The target is a general stress protein from Sporosarcina newyorkensis: MHEIFTTEQWEDLLDQSNEVPILLMKHSSTCPISLAAFDAFQRVETDLPKYYLIVQKSRPLSREIEGDLQIRHESPQLFLMKNGNVVWQATHYSIREPAITHAIQEHYA

The starting binder is a nanobody: QVQLQESGGGLVQAGGSLRLSCAASGSLAQFPKSGWYRQAPGKQREFVAISMPRRALYAGSVKGRFTISRDNAKNTVYLQMNSLEPEDTAVYYCNVNRQVSQYWGQGTQVTVSA

Folding the sequences together gives this model.
């Protein structure tokens, strides 16, 4: 999994999503719900690129992503993205390994 | 639901310009993101441009030559294509997005002759 910090990395991730689906998590490093979601996200086995940001470290980037996607900020929040768009999301307790695996299977092709 | 119809394609010589239009059947203001994609014969559909509320993104091959824009009053998305090259020959598709929903047009052919 790769942490992102900058607008340039976000733009590169958007470009990459035009070639393969990508996963991006907004993670709150001090929140137990987010720690459990992050652990589930780490355990998912997939060929898809996995990215995350830590909201407390990268709050301006987190707000920029919210503004670009026009999807209300949550943490934890996990996006599956294709062609610069979110095709699936989950928040809080919904971020579980089976749910992530199912979403990947539904949208990979 | 929204229907999209592209227009403005055709045959143009290399170095020329075209402006593609994508007319929406409903209010475009409800769709904060829009984009243009293209598919050449025998190739996969590829990203050309995406407009978001605060930024536009372009494929590297078209940066500086193409500009995405929109006019919500006319419910139309545009792609201005300048300095066209034969490699730009493709069927061009527009799309619009709201949250996880995507809507696509039928496509318009652009052919750039040497």
């Amino acid at each position: 999994m790769h942490e992102i910090f900058t607008t340039e990395q976000w733009e590169d991730l958007l470009d990459q999503s035009n070639e393969v689906p990508i996963l991006l998590m907004k993670h709150s490093s001090t929140c137990p719900i987010s720690l459990a979601a992050f652990d589930a996200f780490q355990r998912v086995e997939t060929d898809l690129p996995k990215y995350y940001l830590i909201v407390q470290k990268s709050r301006p980037l987190s707000r920029e992503i919210e503004g670009d996607l026009q999807i209300r900020h949550e943490s934890p929040q996990l996006f599956l993205m294709k062609n610069g768009n979110v095709v699936w999301q989950a928040t809080h307790y919904s971020i579980r390994e089976p749910a992530i695996t199912h979403a990947i299977q539904e949208h990979y092709a | 639901q929204v229907q999209l119809q592209e227009s403005g394609g055709g045959l143009v010589q290399a170095g020329g310009s075209l402006r593609l239009s994508c007319a929406a059947s409903g209010s475009l203001a409800q769709f904060p993101k829009s984009g243009w994609y293209r598919q050449a014969p025998g190739k996969q559909r590829e990203f050309v441009a995406i407009s978001m509320p605060r930024r536009a993104l372009y494929a590297g091959s078209v940066k500086g030559r193409f500009t995405i824009s929109r006019d919500n009053a006319k419910n139309t998305v545009y792609l201005q294509m300048n300095s066209l090259e034969p490699e730009d020959t493709a069927v061009y598709y527009c799309n619009v997005n709201r949250q996880v929903s995507q809507y696509w047009g039928q496509g318009t052919q652009v052919t750039v002759s040497a």

The target's site combines an acidic helical face (Glu11, Asp15, Glu64 and Asp68, with hydrophobic Leu14), loops at Gln70–Ile71 and Asn83–Gly84, and a strand from Asn85 to Gln89. Numbering is sequential along each chain rather than by an antibody scheme. Every structure and outcome here is computed, not measured.

Each step mutates the baseline, the best design so far. Mutated residues are the binder's, and the partners they touch are the target's.

Problem 1. In CDR2, Pro53 rests against Asp68 and Gln70, while Arg55 forms salt bridges with Glu11, Glu64 and Asp68. What does Pro53→Ala/Arg55→Met do?

Solution. It is expected to hurt, and no reliable complex emerges. Methionine cannot pair with the acids and alanine may loosen the loop, so either could be responsible.

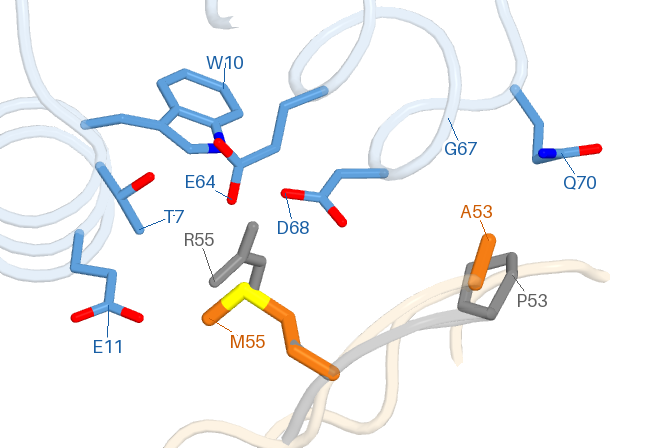
Pro53→Ala/Arg55→Met is overlaid on the baseline pose near target Glu11, Glu64, Asp68 and Gln70, with old side chains gray, new ones orange and target residues blue. Throughout, dashed lines are the polar contacts of just the one model drawn; the discussion ignores those that don't recur across predictions.

Problem 2. Lys33 in CDR1 hydrogen-bonds to Asn85, and Gln99 in CDR3 grazes Val86. How does Lys33→Asn/Gln99→Tyr fare?

Solution. The pair is expected to hurt, leaving the binder's placement uncertain. Asparagine may fall short of Asn85, or tyrosine may crowd the strand.

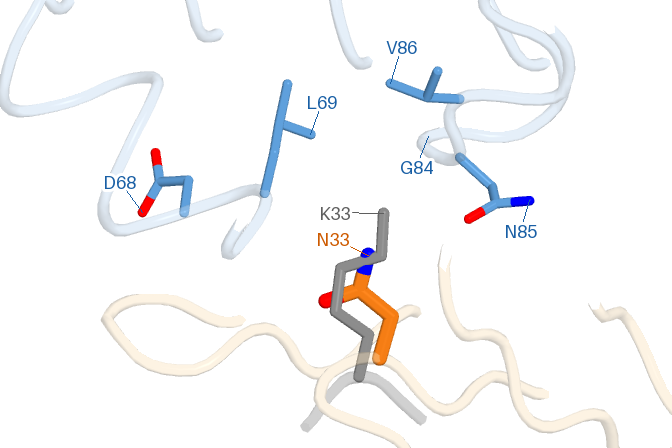
Lys33→Asn appears beside target Asp68, Leu69 and Asn85.

Problem 3. Ile50 in CDR2 brushes Asn18, Asn83 and Gly84, and Arg55 pairs with its acids. What follows from Ile50→Val/Arg55→Tyr?

Solution. This is expected to hurt badly. No dependable pose is found, but losing the positive charge seems a likelier cause than trimming isoleucine.

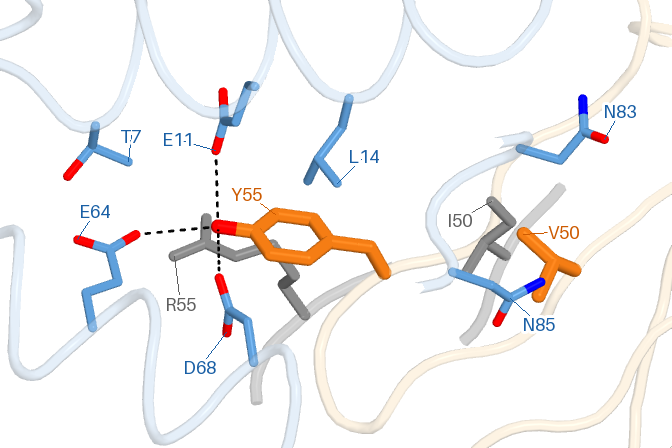
Ile50→Val/Arg55→Tyr is shown with target Glu11, Glu64, Asp68 and Asn83.

Problem 4. Lys33 bonds to Asn85, and Leu57 in CDR2 lies against Leu14. What about Lys33→Arg/Leu57→Tyr?

Solution. Expected to help, both mutations enter the baseline. Arg33 keeps the Asn85 bond and adds one to Leu69's backbone, while Tyr57 covers Glu11 as well as Leu14. Binder Arg54 loses its bond to Glu64's backbone. Arginine's extra donors and tyrosine's broad ring may both contribute.

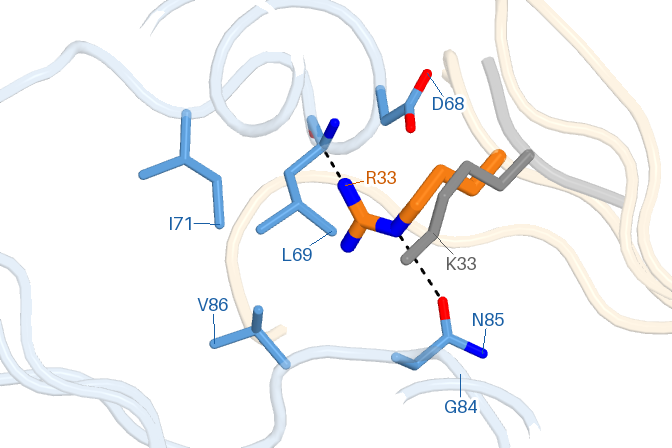
Lys33→Arg appears near target Leu69, Gly84 and Asn85.

Problem 5. Arg33 now bonds to Leu69 and Asn85, and Pro53 meets Asp68 and Gln70. How does Arg33→Val/Pro53→Glu compare?

Solution. It is expected to hurt severely, and the binder cannot be placed reliably. Valine's side chain cannot hydrogen-bond, and glutamate may be repelled by Asp68.

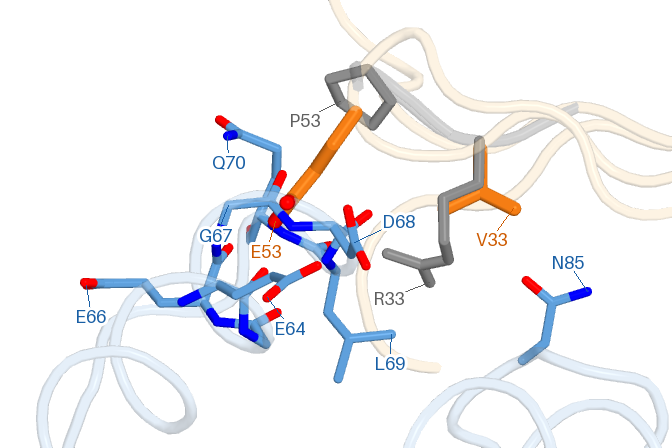
Arg33→Val/Pro53→Glu is superimposed on the baseline pose by target Asp68, Leu69, Gln70 and Asn85.

Problem 6. Ile50 sits against Gly84, and Arg55 bridges Glu11, Glu64 and Asp68. What comes of Ile50→Leu/Arg55→Tyr?

Solution. This step is expected to hurt greatly. Leu50 still touches Gly84, while Tyr55 meets Leu14 and hydrogen-bonds to Asp68. Binder Arg54 gains a salt bridge to Asp68, but binder Met52 and Pro53 lose some packing. A neutral ring probably cannot replace a cation among these acids.

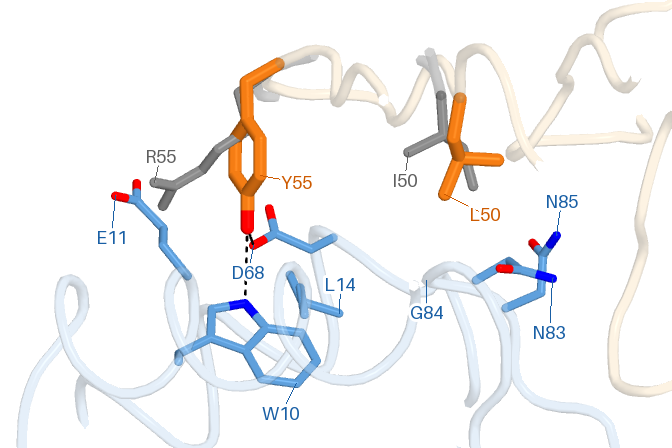
Ile50→Leu/Arg55→Tyr is drawn with target Glu11, Leu14, Asp68 and Gly84.

Problem 7. Arg98 and Ser101 in CDR3 make no lasting contact with the target. What does Arg98→Gln/Ser101→Val do?

Solution. It is expected to help greatly and becomes the baseline. Neither new residue steadily touches the target. Binder Arg33 trades its bond to Leu69's backbone for bonds to those of Asp68 and Gly84, binder Arg45's backbone bonds to Asn83, and binder Met52 leaves Leu14. A change in CDR3's shape may reseat the binder, though direct contacts do not explain the gain.

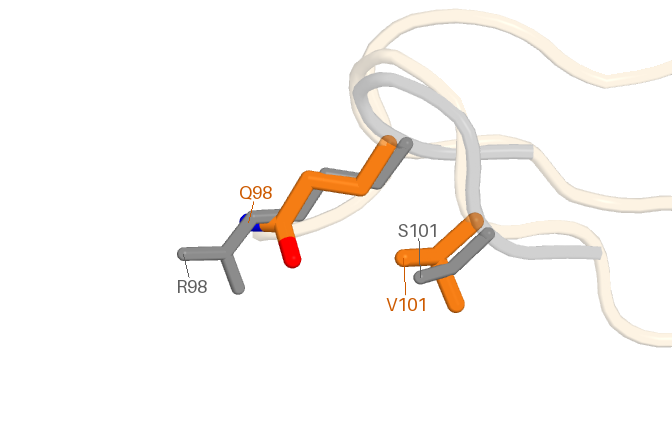
Arg98→Gln/Ser101→Val is shown with no target residue close enough to draw.

Problem 8. Arg55 holds its salt bridges, while Tyr57 covers Leu14 and hydrogen-bonds to Asp15 and Glu11's backbone. How does Arg55→Gln/Tyr57→Ala fare?

Solution. Together they are expected to hurt badly, with no trustworthy pose. Removing both charge and ring probably weakens the hold on the helices.

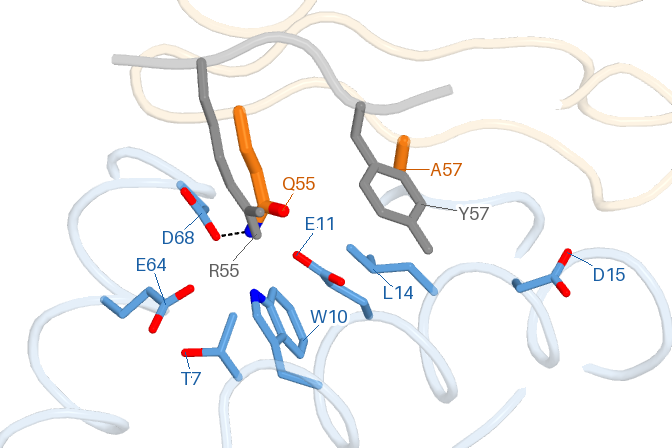
Arg55→Gln/Tyr57→Ala faces target Glu11, Leu14, Asp15, Glu64 and Asp68.

Problem 9. Leu28 in CDR1 has no steady partner, and Gln99 now leans on Ile71. What follows from Leu28→Ile/Gln99→Gly?

Solution. The change is expected to hurt considerably. Ile28 also lacks a partner, Gly99 only skims Ile71 and Val86, and binder Gln102 loses its bond to Asn85. Glycine may unsettle CDR3 in this particular sequence.

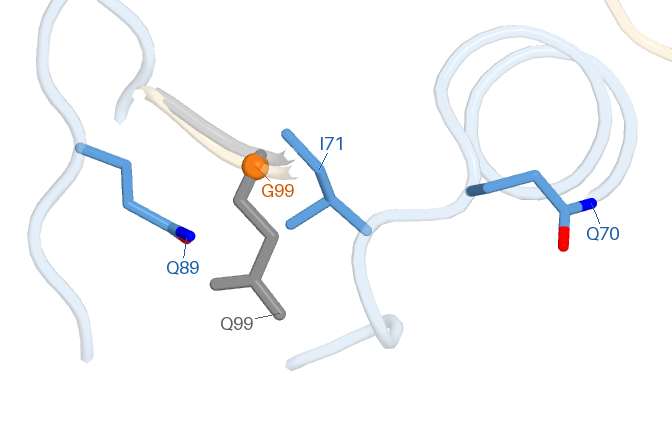
Gln99→Gly appears beside target Gln70, Ile71 and Gln89.

Problem 10. Pro53 touches Gln70, Tyr57 spans Glu11, Leu14 and Asp15, and Asn97 in CDR3 grazes Asn85. What about Pro53→Phe/Tyr57→Arg/Asn97→Leu?

Solution. This trio is expected to hurt heavily, and no clear binding arrangement results. Arginine might suit the nearby acids, but losing tyrosine's ring, proline's rigidity or asparagine's polarity could outweigh that.

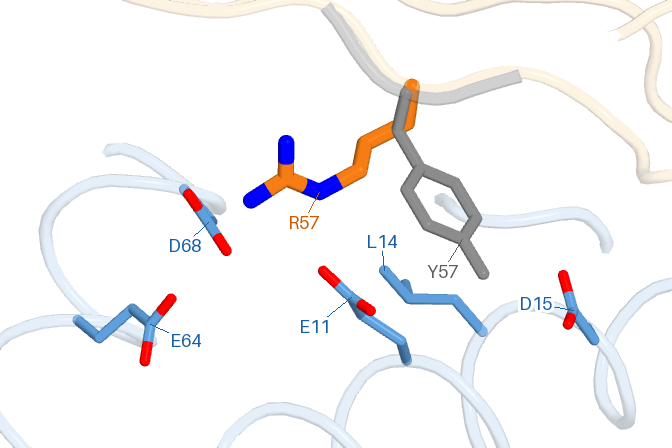
Tyr57→Arg is overlaid on the baseline pose near target Glu11, Leu14 and Asp15.

Problem 11. Pro32 in CDR1 and Pro53 both touch Gln70, while Val100 in CDR3 nestles against Val86, Val87 and Trp88. How does Pro32→Tyr/Pro53→His/Val100→Phe compare?

Solution. It is expected to hurt sharply, leaving the pose unresolved. All the replacements are larger and may not fit, though none can be singled out.

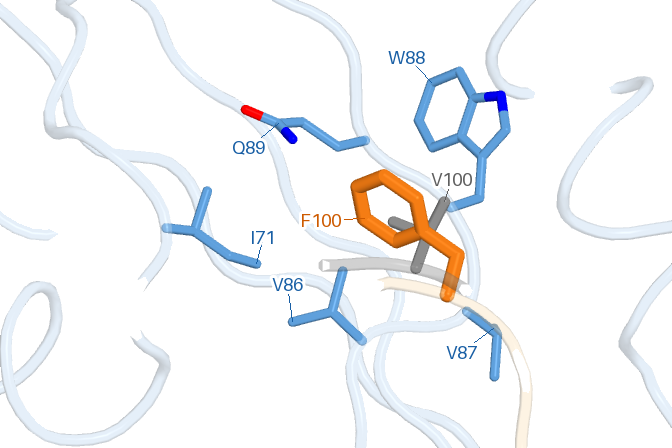
Val100→Phe is drawn beside target Val86, Val87 and Trp88.

Problem 12. Pro32 contacts Gln70, and Met52 in CDR2 rests on Asp68. What comes of Pro32→Leu/Met52→Arg?

Solution. These mutations are expected to hurt severely, and no convincing complex forms. Another arginine may crowd CDR2 despite the nearby acid, or losing proline may reshape CDR1.

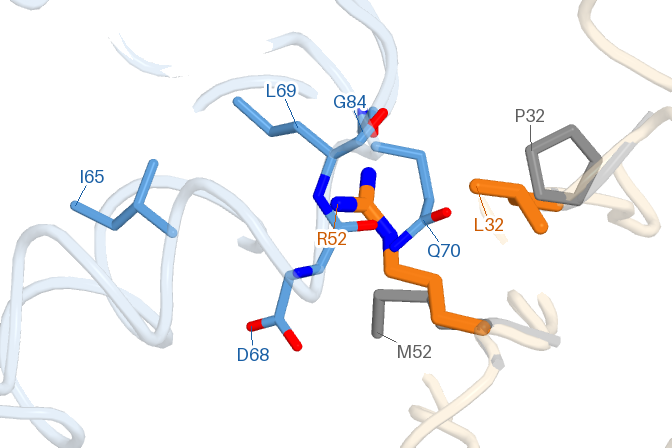
Pro32→Leu/Met52→Arg is superimposed on the baseline pose by target Asp68, Leu69 and Gln70.

Problem 13. Arg33 bonds to Asp68, Gly84 and Asn85, and Tyr57 to Glu11 and Asp15. What does Arg33→Gln/Tyr57→Leu do?

Solution. It is expected to hurt badly, with the binder's position left in doubt. Glutamine has less reach than arginine and leucine lacks a hydroxyl, so both sets of hydrogen bonds probably suffer.

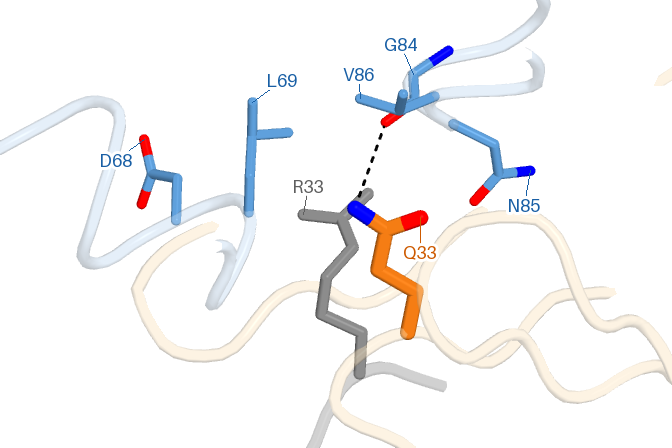
Arg33→Gln appears among target Asp68, Leu69, Gly84 and Asn85.

Problem 14. Tyr57 lies across Glu11, Leu14 and Asp15, and Gln99 touches Ile71. How does Tyr57→Leu/Gln99→Gly fare?

Solution. This pairing is expected to hurt. Leu57 still touches Glu11 and Leu14 but lacks tyrosine's hydrogen bonds, and Gly99 only brushes Ile71 and Val86. Either loss could matter. The steeper fall in step 13, which also has Leu57, suggests that replacing Arg33 carries its own cost.

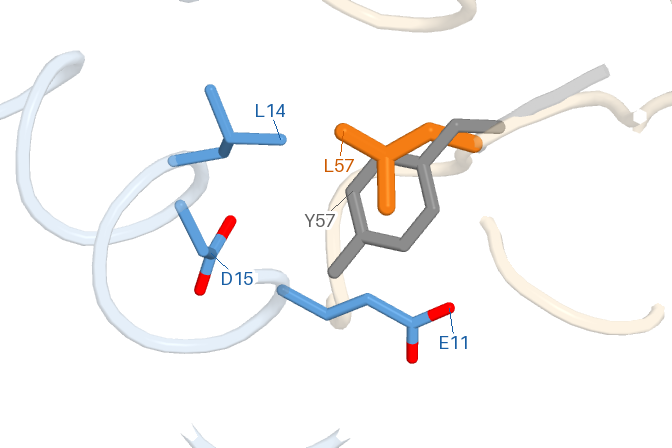
Tyr57→Leu is shown against target Glu11, Leu14 and Asp15.

Problem 15. Arg33 engages Asp68, Leu69, Gly84 and Asn85, Tyr57 covers Glu11, Leu14 and Asp15, and Gln99 meets Ile71. What follows from Arg33→His/Tyr57→Lys/Gln99→Met?

Solution. The combination is expected to hurt greatly. His33 keeps those partners except Gly84, Lys57 forms a salt bridge with Asp15, and Met99 touches Ile71 and Gln89. CDR2 gains other contacts, but binder Tyr37 loses Asn83 and Asn85. The additions apparently cannot repay the lost ring packing and framework contacts.

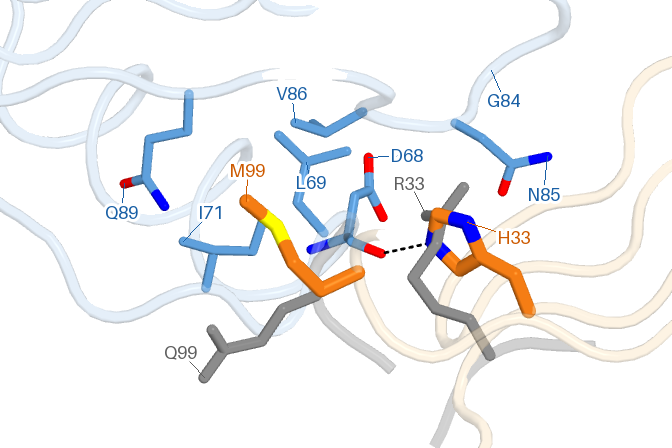
Arg33→His/Gln99→Met appears with target Asp68, Ile71, Asn85 and Gln89.

Problem 16. Arg55 pairs with Glu11, Glu64 and Asp68, while Tyr57 bonds to Glu11 and Asp15. What about Arg55→Val/Tyr57→Ile?

Solution. It is expected to hurt heavily. Val55 scarcely reaches Glu11 and Asp68, and Ile57 touches only Glu11. Binder Arg33 and Arg45 also lose the bonds gained in step 7. Short hydrophobic side chains probably leave the acids without polar partners.

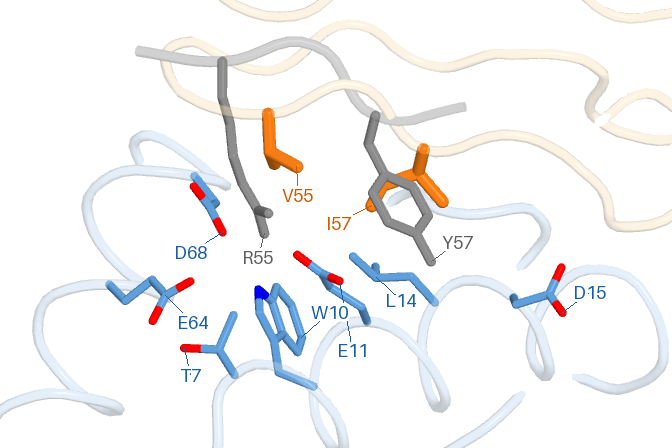
Arg55→Val/Tyr57→Ile faces target Glu11, Asp15, Glu64 and Asp68.

Problem 17. Leu28 and CDR2's Ala56 have no steady partners, and Gln99 rests on Ile71. How does Leu28→Ile/Ala56→Leu/Gln99→Gly compare?

Solution. Expected to help, all three join the baseline. Ile28 and Leu56 make no lasting target contact, Gly99 skims Ile71 and Val86, and binder Tyr37 loses its bond to Asn83's backbone. Only Ala56→Leu separates this from step 9, so it accounts for the reversal in this background. The contacts do not explain why, though leucine might steady CDR2 between binder Arg55 and Tyr57.

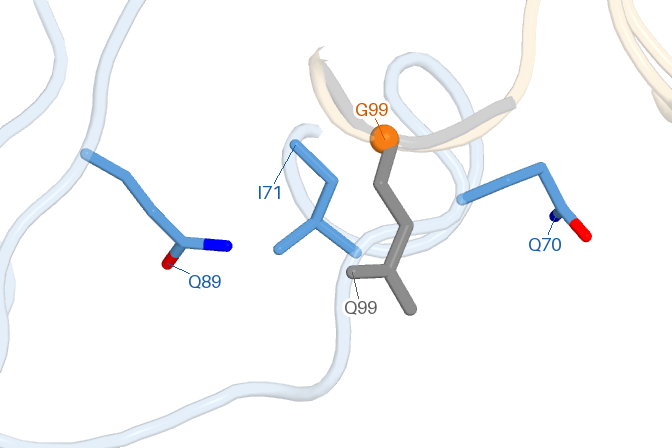
Gln99→Gly is drawn near target Gln70, Ile71 and Gln89.

The best design overall carries Leu28→Ile/Lys33→Arg/Ala56→Leu/Leu57→Tyr/Arg98→Gln/Gln99→Gly/Ser101→Val, a set expected to help greatly relative to the start: QVQLQESGGGLVQAGGSLRLSCAASGSIAQFPRSGWYRQAPGKQREFVAISMPRRLYYAGSVKGRFTISRDNAKNTVYLQMNSLEPEDTAVYYCNVNQGVVQYWGQGTQVTVSA

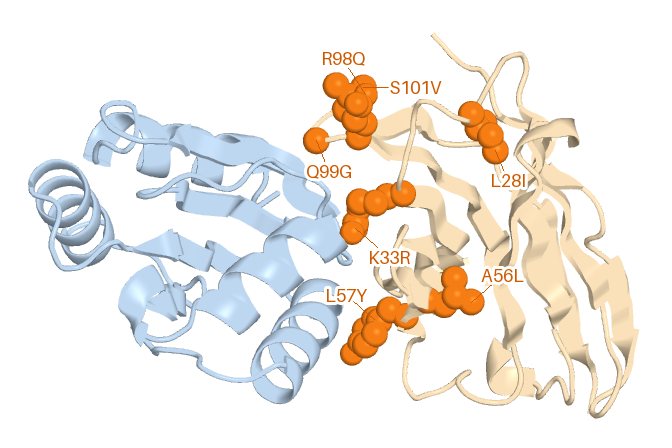
The final complex shows the target in pale blue and the binder in pale orange, with side chains that differ from the start as orange spheres.

Against this target, the predictions favor a cation among Glu11, Glu64 and Asp68, supplied by binder Arg55. At binder position 57 they favor a hydrogen-bonding ring, tyrosine, which covers Leu14 and reaches Asp15. At position 33 they favor arginine, whose long, branched donor links Asn85 with the backbones of Asp68 and Gly84. These preferences are inferred from mutations made in combination.

Around them, the favored binder keeps compact Pro32 and Pro53 against target Gln70, and Val100 against the target's strand. Its Tyr37, Asn97 and Gln102 offer hydrogen bonds to target Asn85, while its framework Phe47 spreads over target Leu14, Asn18 and Asn83. Binder positions without steady contacts matter too, as Leu56 and the Gln98/Val101 pair suggest. In the binder, the predictions disfavor neutral residues at 55, shorter ones at 33, losing the ring at 57, and combinations that replace the prolines or add bulk at 100.